How can a small protein hold a surface that is greasy in one place and charged in the next, with acids and bases side by side? That is the problem posed by this site on 7,8-dihydroneopterin aldolase from Rhodobacterales. Phe19, Leu72, Leu73, Leu107, Val109 and Leu111 offer nonpolar surface, while acidic Glu22, Glu74 and Asp78 lie among basic Lys99, Arg102 and Arg113. A side chain that pleases one neighbor may offend the next.

Both the structures and the verdicts on binding here are computed, read from modelled complexes and the scores given to their interfaces; nothing has been measured.

Target sequence: MLEQIYVKDYVCDAEIGVFESEYGLNQRLMFNITLDVDYSNVIRSDNLSDVLSYEIIIEAINKYLSEKRLNLLETLADNICNYCLLKREVKMIDIRIEKLDRINGSLGVRLVRRRE

Starting binder, a 67-residue minibinder: RNYGFSDEDVDEIVDLIAEAEEEEGVLDSVLILSVLLDFDPDALKHFKDDVEYYAFMSGLRERVENN

Co-folded model of the target and the binder:
């Protein structure tokens, strides 16, 4: 049984960027992340502690923004994807990360990763 | 536009990305960046800021997708 869990328009302040104009500055990052989750094992076990929720998405974001300052949105996105895909229930992750303070609009990256 | 890369460099980078896409079965920003850095480990020094960087990356993707 596949369900989608997601985080939409989640904004954090972060220090990120390889370019000098970004050094020492927080900038707003906006996350849009969707997971396809297979709940078949949870339903069979009837164990609520096994329920995967949107909290794994927030955990991934917080983990990789707090471990160290990153240079690239691509690295951040790749890290979040790999973290979420460590859970076998996660079959697909669609992630978009946007810098909100660089232009009148946004710019960023999007990755879609699937479990084979 | 090319931000210090010659037209020949850009053509070669685009060909390398297309080759990598065929091998990996996916085209995303991580693949494009990995090819770019294999071609020129100092590639990011061509850009004064991330606006230029993402403009270049978008151009590379567009060239690959339109081939």
């Amino acid at each position: 049984m596949l369900e989608q869990i997601y985080v939409k328009d989640y904004v954090c302040d972060a220090e990120i960027g390889v370019f000098e104009s970004e050094y020492g500055l927080n900038q707003r990052l906006m996350f849009n992340i969707t997971l396809d989750v297979d709940y078949s094992n949870v339903i069979r076990s009837d164990n609520l502690s096994d329920v995967l929720s949107y909290e794994i998405i927030i955990e991934a974001i917080n983990k990789y923004l707090s471990e160290k300052r990153l240079n690239l949105l691509e690295t951040l996105a790749d890290n979040i994807c790999n973290y979420c895909l460590l859970k076998r229930e996660v079959k697909m992750i669609d992630i978009r990360i946007e810098k909100l303070d660089r232009i009148n609009g946004s710019l960023g990256v999007r990755l879609v990763r699937r479990r084979e | 536009r090319n931000y210090g890369f010659s037209d020949e460099d850009v053509d070669e980078i685009v060909d390398l990305i297309a080759e990598a896409e065929e091998e990996e079965g996916v085209l995303d920003s991580v693949l494009i960046l990995s090819v770019l850095l294999d071609f020129d480990p100092d590639a990011l020094k061509h850009f004064k800021d991330d606006v230029e960087y993402y403009a270049f990356m978008s151009g590379l993707r567009e060239r690959v997708e339109n081939n």

In the starting model, the binder uses helix 2, helix 3 and the loops beside them. Its Asp28 pairs with target Arg113 and touches Leu111. Val30 and Leu33 lie against Glu74, with Val30 also on Leu111. Phe47 covers Phe19. On helix 3, Asp50 sits among Phe19, Glu22, Lys99 and Arg102, Tyr53 meets Phe19 and Glu74, and Tyr54 rests on Leu73, Leu107, Gly108 and Val109. This design is the first baseline. Each round mutates the current baseline, and a mutant replaces it only if it is predicted to do better.

Round 1 makes the mutation Ser58→Ala, which removes a hydroxyl from helix 3 of the binder. Does binding change?

Prediction: no real change, so the baseline keeps Ser58. Neither the serine nor the alanine has a steady contact with the target. The likely reason is simply that this side chain takes no part in the interface.

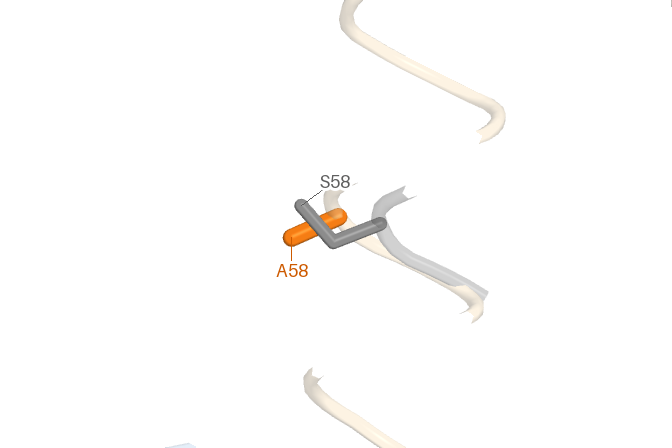
Ser58→Ala, with the old side chain in gray and the new one in orange; target residues would be blue, but none is close enough to be drawn. In every panel, a dashed line is a polar contact in that particular model; only those that persist from model to model count as bonds in the text.

Round 2 makes the mutation Tyr54→Met on helix 3, trading an aromatic ring for a flexible, nonpolar chain. What follows?

Prediction: the two designs come out about even, and Tyr54 stays. Met54 keeps the tyrosine's contacts with target Leu73, Leu107 and Gly108 but loses Val109, while the binder's Ser29 gains a contact with Glu74. Methionine is also large and nonpolar enough to cover this greasy patch, which may be why so little changes.

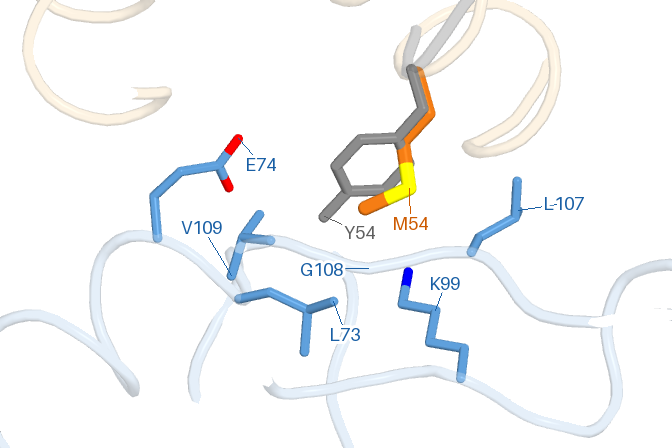
Tyr54→Met beside target residues Leu73, Glu74, Lys99, Leu107, Gly108 and Val109.

Round 3 makes the mutation Asp50→Asn on helix 3. The size hardly changes, but the negative charge goes. Is that a help or a harm?

Prediction: a gain, and Asn50 joins the baseline. Asp50 forms salt bridges with target Lys99 and Arg102, but it also sits close to Glu22, another acid. Asn50 gives up the salt bridges and hydrogen-bonds to both Glu22 and Lys99, while still touching Phe19 and Arg102 and adding Leu107. A neutral amide probably suits this mixed neighborhood better because it does not repel Glu22. The gain comes despite two lost contacts elsewhere, Val51 with Ile103 and Tyr54 with Val109; Leu33 picks up Leu72.

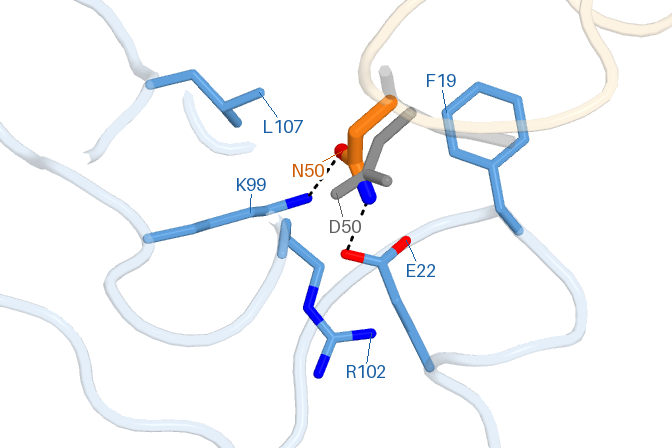
Asp50→Asn beside target residues Phe19, Glu22, Lys99, Arg102 and Leu107.

Round 4 makes the mutation Lys48→Thr in a binder loop, replacing a long basic side chain with a short polar one. Does the interface notice?

Prediction: hardly, and Lys48 remains. Both side chains make only marginal contact with target Phe19, so there is probably little here to win or lose.

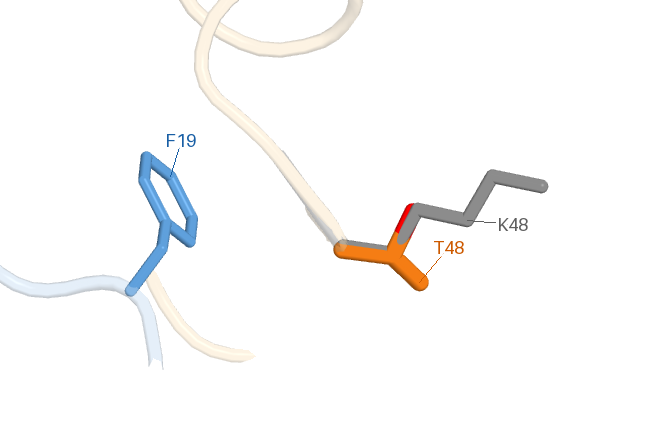
Lys48→Thr beside target residue Phe19.

Round 5 makes the mutation Leu33→Ala on helix 2, cutting a bulky nonpolar side chain down to a methyl group. How much does that cost?

Prediction: nothing noticeable, and the baseline keeps Leu33. Ala33 loses target Leu72 but still touches Glu74. Elsewhere, Val30 gains Asp78 and Tyr54 regains Val109. These new contacts may make up for the lost bulk.

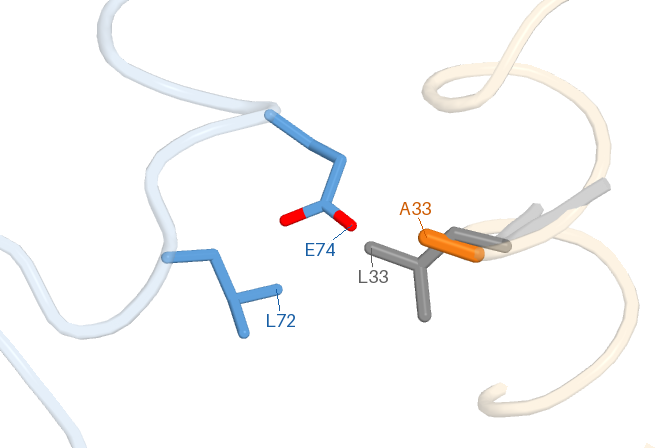
Leu33→Ala beside target residues Leu72 and Glu74.

Round 6 makes the mutations Val30→His + Leu33→Ala, both on helix 2. One brings in a polar aromatic ring, and the other trims a neighbor. What does the pair do?

Prediction: the double mutant is more likely to bind, by the model, and both mutations enter the baseline. Val30 touches target Glu74 and Leu111; His30 touches Glu74 and Asp78 instead. Ala33 again keeps Glu74 and loses Leu72, and Tyr54 regains Val109. Since Leu33→Ala alone changes little, His30 is the likelier source of the gain, perhaps because a polar ring suits two acids better than valine does. Val30→His is not tested alone, however, so the pair may matter.

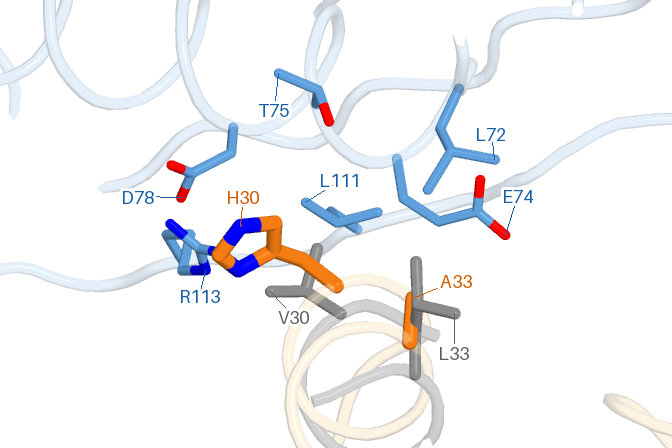
Val30→His + Leu33→Ala beside target residues Leu72, Glu74, Thr75, Asp78, Leu111 and Arg113.

Round 7 makes the mutations Asp28→Ile + Tyr54→Ser. The loop loses an acid, and helix 3 loses its large ring. Can the interface take both?

Prediction: a large loss, and the baseline stands. In the baseline, Asp28 pairs with target Arg113 and touches Leu111, while Tyr54 covers Leu107, Gly108 and Val109. The model cannot place the double mutant with confidence, so its new contacts cannot be read. Isoleucine cannot pair with an arginine and serine covers little surface, so either change could plausibly hurt; the round does not separate them.

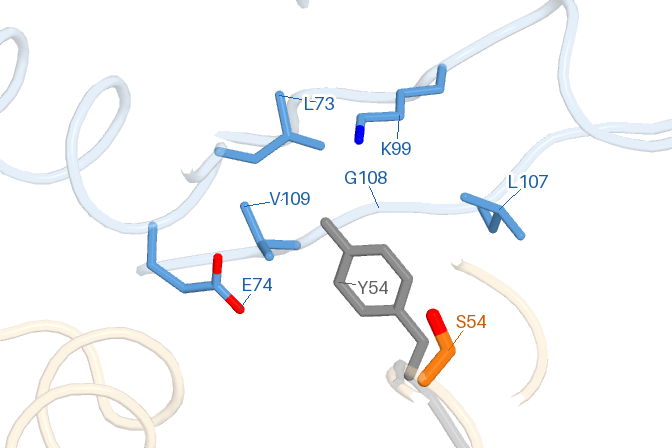
Tyr54→Ser, laid onto the earlier design's pose, beside target residues Leu73, Glu74, Lys99, Leu107, Gly108 and Val109.

Round 8 makes the mutation His30→Arg on helix 2. Does a full positive charge improve on histidine at this spot?

Prediction: a loss, so His30 stays. Arg30 does form a salt bridge with target Asp78, but it drops the contact with Glu74 and lies close to Arg113, which carries the same charge. That repulsion may cancel what the new salt bridge offers.

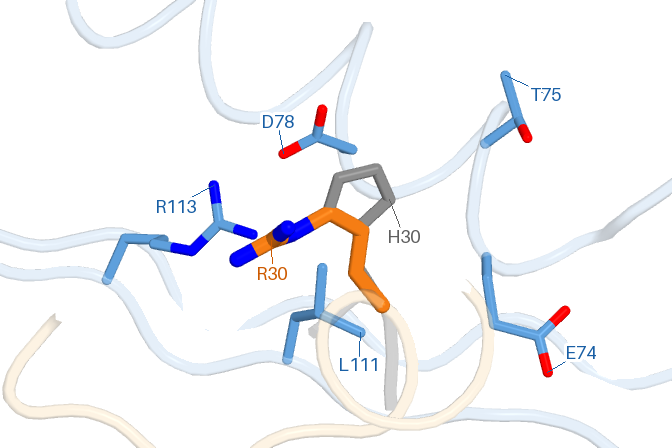
His30→Arg beside target residues Glu74, Thr75, Asp78, Leu111 and Arg113.

Round 9 makes the mutations Asp28→Tyr + Phe47→Ile + Asn50→Tyr. Two polar side chains become aromatic, and one aromatic side chain becomes aliphatic. How does the triple mutant fare?

Prediction: far less likely to bind, by the model, and none of the three is kept. The baseline has Asp28 paired with target Arg113, Phe47 on Phe19, and Asn50 hydrogen-bonded to Glu22 and Lys99. No trustworthy pose emerges for the mutant. Losing the acid and the amide removes polar partners for charged residues, a plausible cause, but the blame cannot be divided among three simultaneous changes.

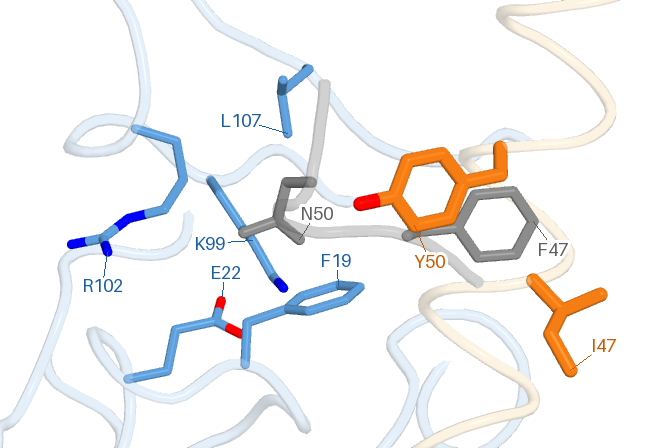
Phe47→Ile and Asn50→Tyr, laid onto the earlier design's pose, beside target residues Phe19, Glu22, Lys99, Arg102 and Leu107.

Round 10 makes the mutation Asn50→Glu on helix 3, putting a negative charge on a longer side chain. Is the extra reach useful?

Prediction: a large loss, and Asn50 stays. Glu50 gains a salt bridge with target Arg102 and still touches Phe19 and Leu107, but both hydrogen bonds, to Glu22 and Lys99, disappear. The new acid now sits near Glu22, and repulsion between them is the likely problem. Nearby, Tyr53 gains Leu72 and Tyr54 loses Gly108.

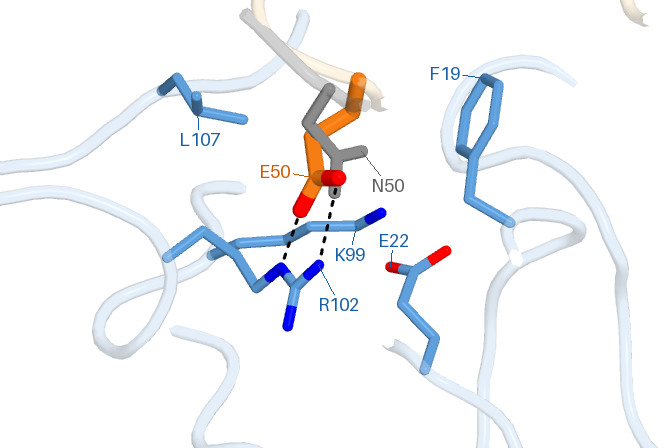
Asn50→Glu beside target residues Phe19, Glu22, Lys99, Arg102 and Leu107.

Round 11 makes the mutation Asn50→Asp, returning the starting residue to a baseline that now also has His30 and Ala33. Does the shorter acid fit?

Prediction: again a large loss, and Asn50 is retained. Asp50 recovers salt bridges with both target Lys99 and Arg102, yet it loses the hydrogen bonds and the contact with Leu107, and it faces Glu22 once more. Two salt bridges seem not to outweigh a like charge nearby.

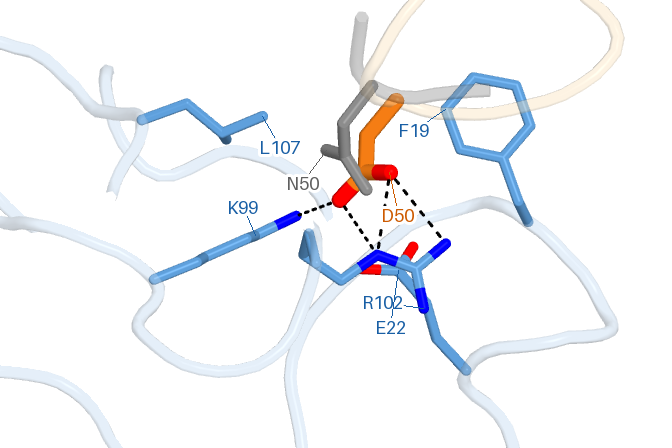
Asn50→Asp beside target residues Phe19, Glu22, Lys99, Arg102 and Leu107.

Round 12 makes the mutation Asp28→Pro in the loop, this time with nothing else altered. How much rests on this one residue?

Prediction: a great deal, for the loss is large and Asp28 stays. Asp28 pairs with target Arg113 and touches Leu111; with Pro28 the model finds no pose it can trust. Proline has no charge to offer the arginine, which probably contributes, though it also restricts the backbone, and this round cannot tell the two effects apart.

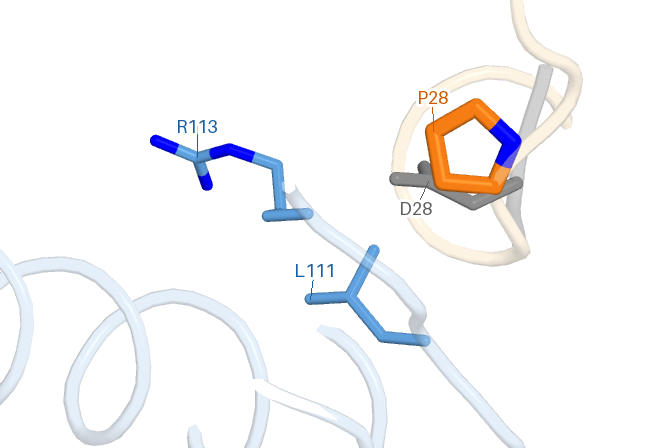
Asp28→Pro beside target residues Leu111 and Arg113.

Round 13 makes the mutation Leu44→Val in a binder loop, a small trim of a nonpolar side chain. Does it matter?

Prediction: no clear difference, so Leu44 remains. Leucine touches target Val18, and valine touches Val18 and Phe19. The two are alike in character, which may be why they perform alike.

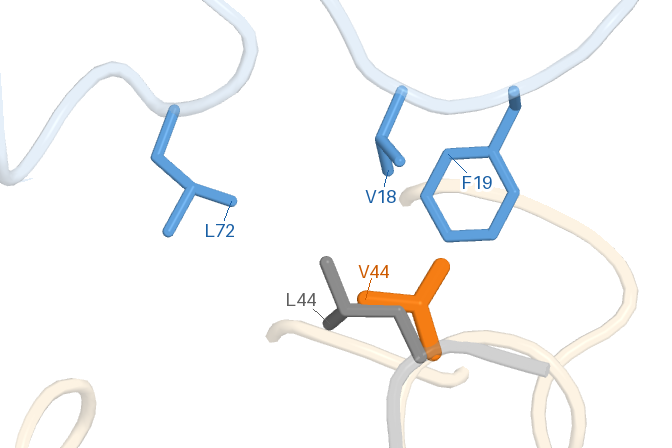
Leu44→Val beside target residues Val18, Phe19 and Leu72.

Round 14 makes the mutation Leu44→Phe at the same loop position, now adding bulk and an aromatic ring. Is larger better?

Prediction: a gain, and Phe44 enters the baseline. It keeps the leucine's contact with target Val18 and also reaches Leu72. The larger nonpolar surface probably helps by covering more of this greasy patch.

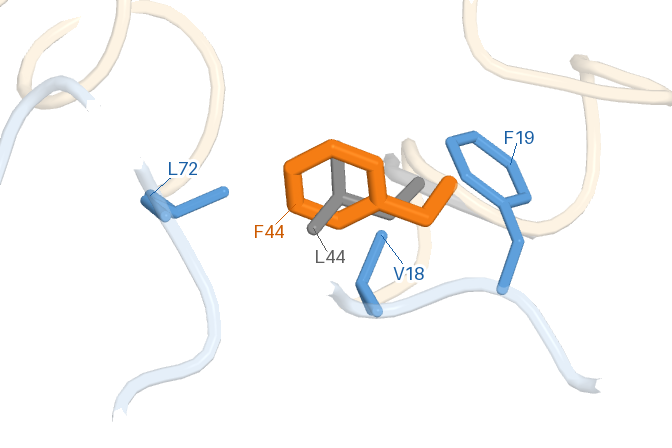
Leu44→Phe beside target residues Val18, Phe19 and Leu72.

Round 15 makes the mutation Asn50→Glu again, now in the baseline that carries Phe44. Does the new background change the answer?

Prediction: no, the loss is still large, and Asn50 holds its place. As before, Glu50 gains a salt bridge with target Arg102, gives up the hydrogen bonds to Glu22 and Lys99, and sits near Glu22. The same likely explanation, acid against acid, still fits.

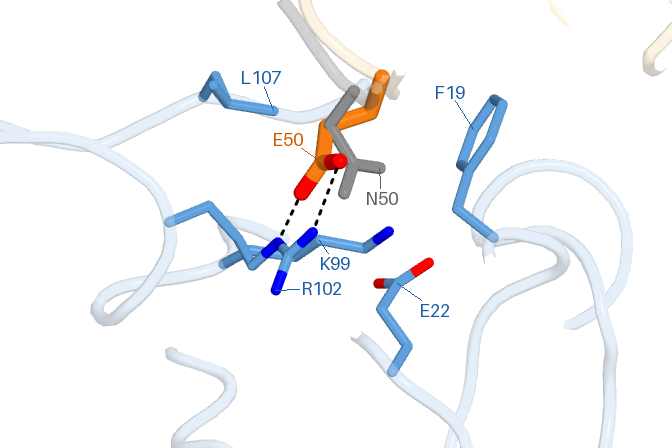
Asn50→Glu, in the Phe44 background, beside target residues Phe19, Glu22, Lys99, Arg102 and Leu107.

Round 16 makes the mutation Leu37→Val on helix 2, a slight reduction in nonpolar bulk. Is it felt?

Prediction: the model sees the two as equals, and Leu37 stays. The leucine only grazes target Leu72, and the valine has no steady contact at all. So little is touched to begin with that little can be lost.

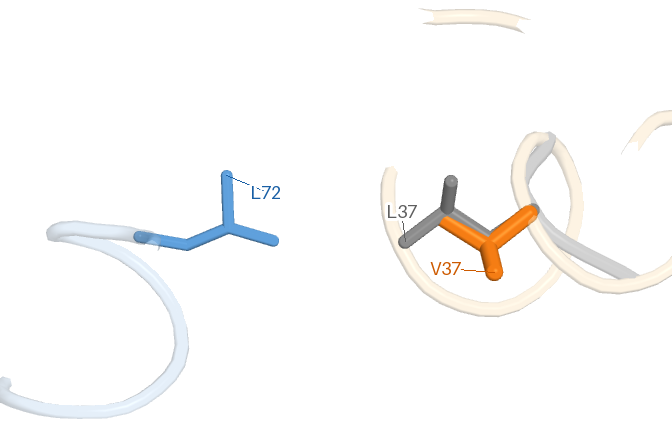
Leu37→Val beside target residue Leu72.

Round 17 makes the mutations Ala33→Val + Phe39→Lys + Asp40→Ile. The first two are on helix 2, and the third is in the loop after it. What does the trio do?

Prediction: a gain, and all three mutations join the baseline. Val33 touches target Leu72 as well as Glu74, where Ala33 has only Glu74. Tyr54 loses Val109. Residues 39 and 40 have no steady target contact before or after, so the contacts offer no reason for them to help. Val33's added nonpolar surface may contribute, but the three are never separated.

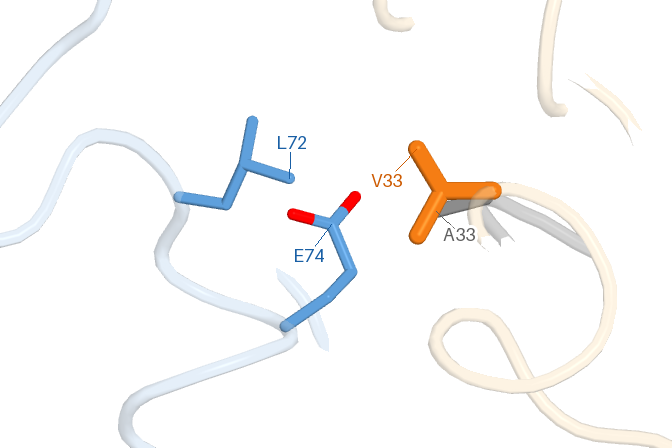
Ala33→Val beside target residues Leu72 and Glu74.

The best design overall is therefore the round 17 mutant. It differs from the start by Val30→His + Leu33→Val + Phe39→Lys + Asp40→Ile + Leu44→Phe + Asp50→Asn, and it is predicted to be far more likely to bind than the starting design, with a confidently modelled interface.

Final binder: RNYGFSDEDVDEIVDLIAEAEEEEGVLDSHLIVSVLLDKIPDAFKHFKDNVEYYAFMSGLRERVENN

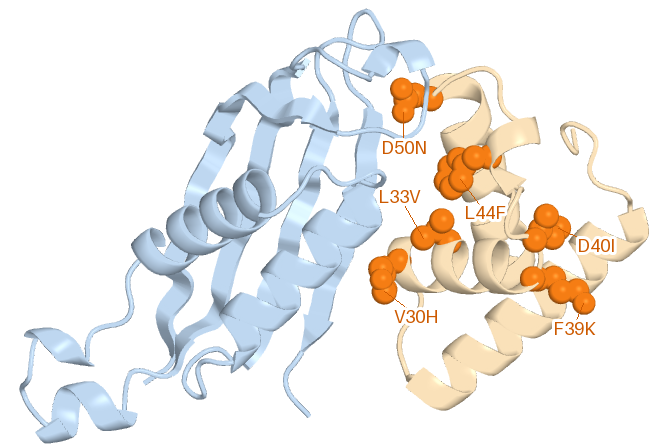
The whole final complex, with the target in pale blue, the binder in pale orange, and the side chains that differ from the start as orange spheres.

What, then, does this target want from a binder? The predictions favor matching each small neighborhood. Position 50, between target Glu22 and the basic Lys99 and Arg102, favors a neutral side chain that can hydrogen-bond: asparagine beats aspartate in both directions, and glutamate fails twice. Salt bridges there do not make up for an acid beside Glu22. Position 28, facing Arg113 and Leu111, favors keeping aspartate. Proline alone brings a large predicted loss, and isoleucine and tyrosine appear only in failed combinations.

Position 30, near Glu74 and Asp78, appears to favor histidine, though its gain arrives together with Ala33; arginine, with Arg113 close by, does worse. Position 44 favors a large aromatic side chain over Val18 and Leu72, since phenylalanine gains where valine changes nothing. Position 33 tolerates leucine or alanine, and valine appears in the best design, with its own share unproven. Position 54 accepts tyrosine or methionine over Leu107 and Gly108, while serine is seen only in a failed pair. Phe47 on Phe19 and Tyr53 on Phe19 and Glu74 persist to the end, but neither is tested alone.

The mutations to avoid are those that set like charges together or take away Asp28. Changes at places that scarcely meet the target, such as 37, 48 and 58, are predicted to matter little.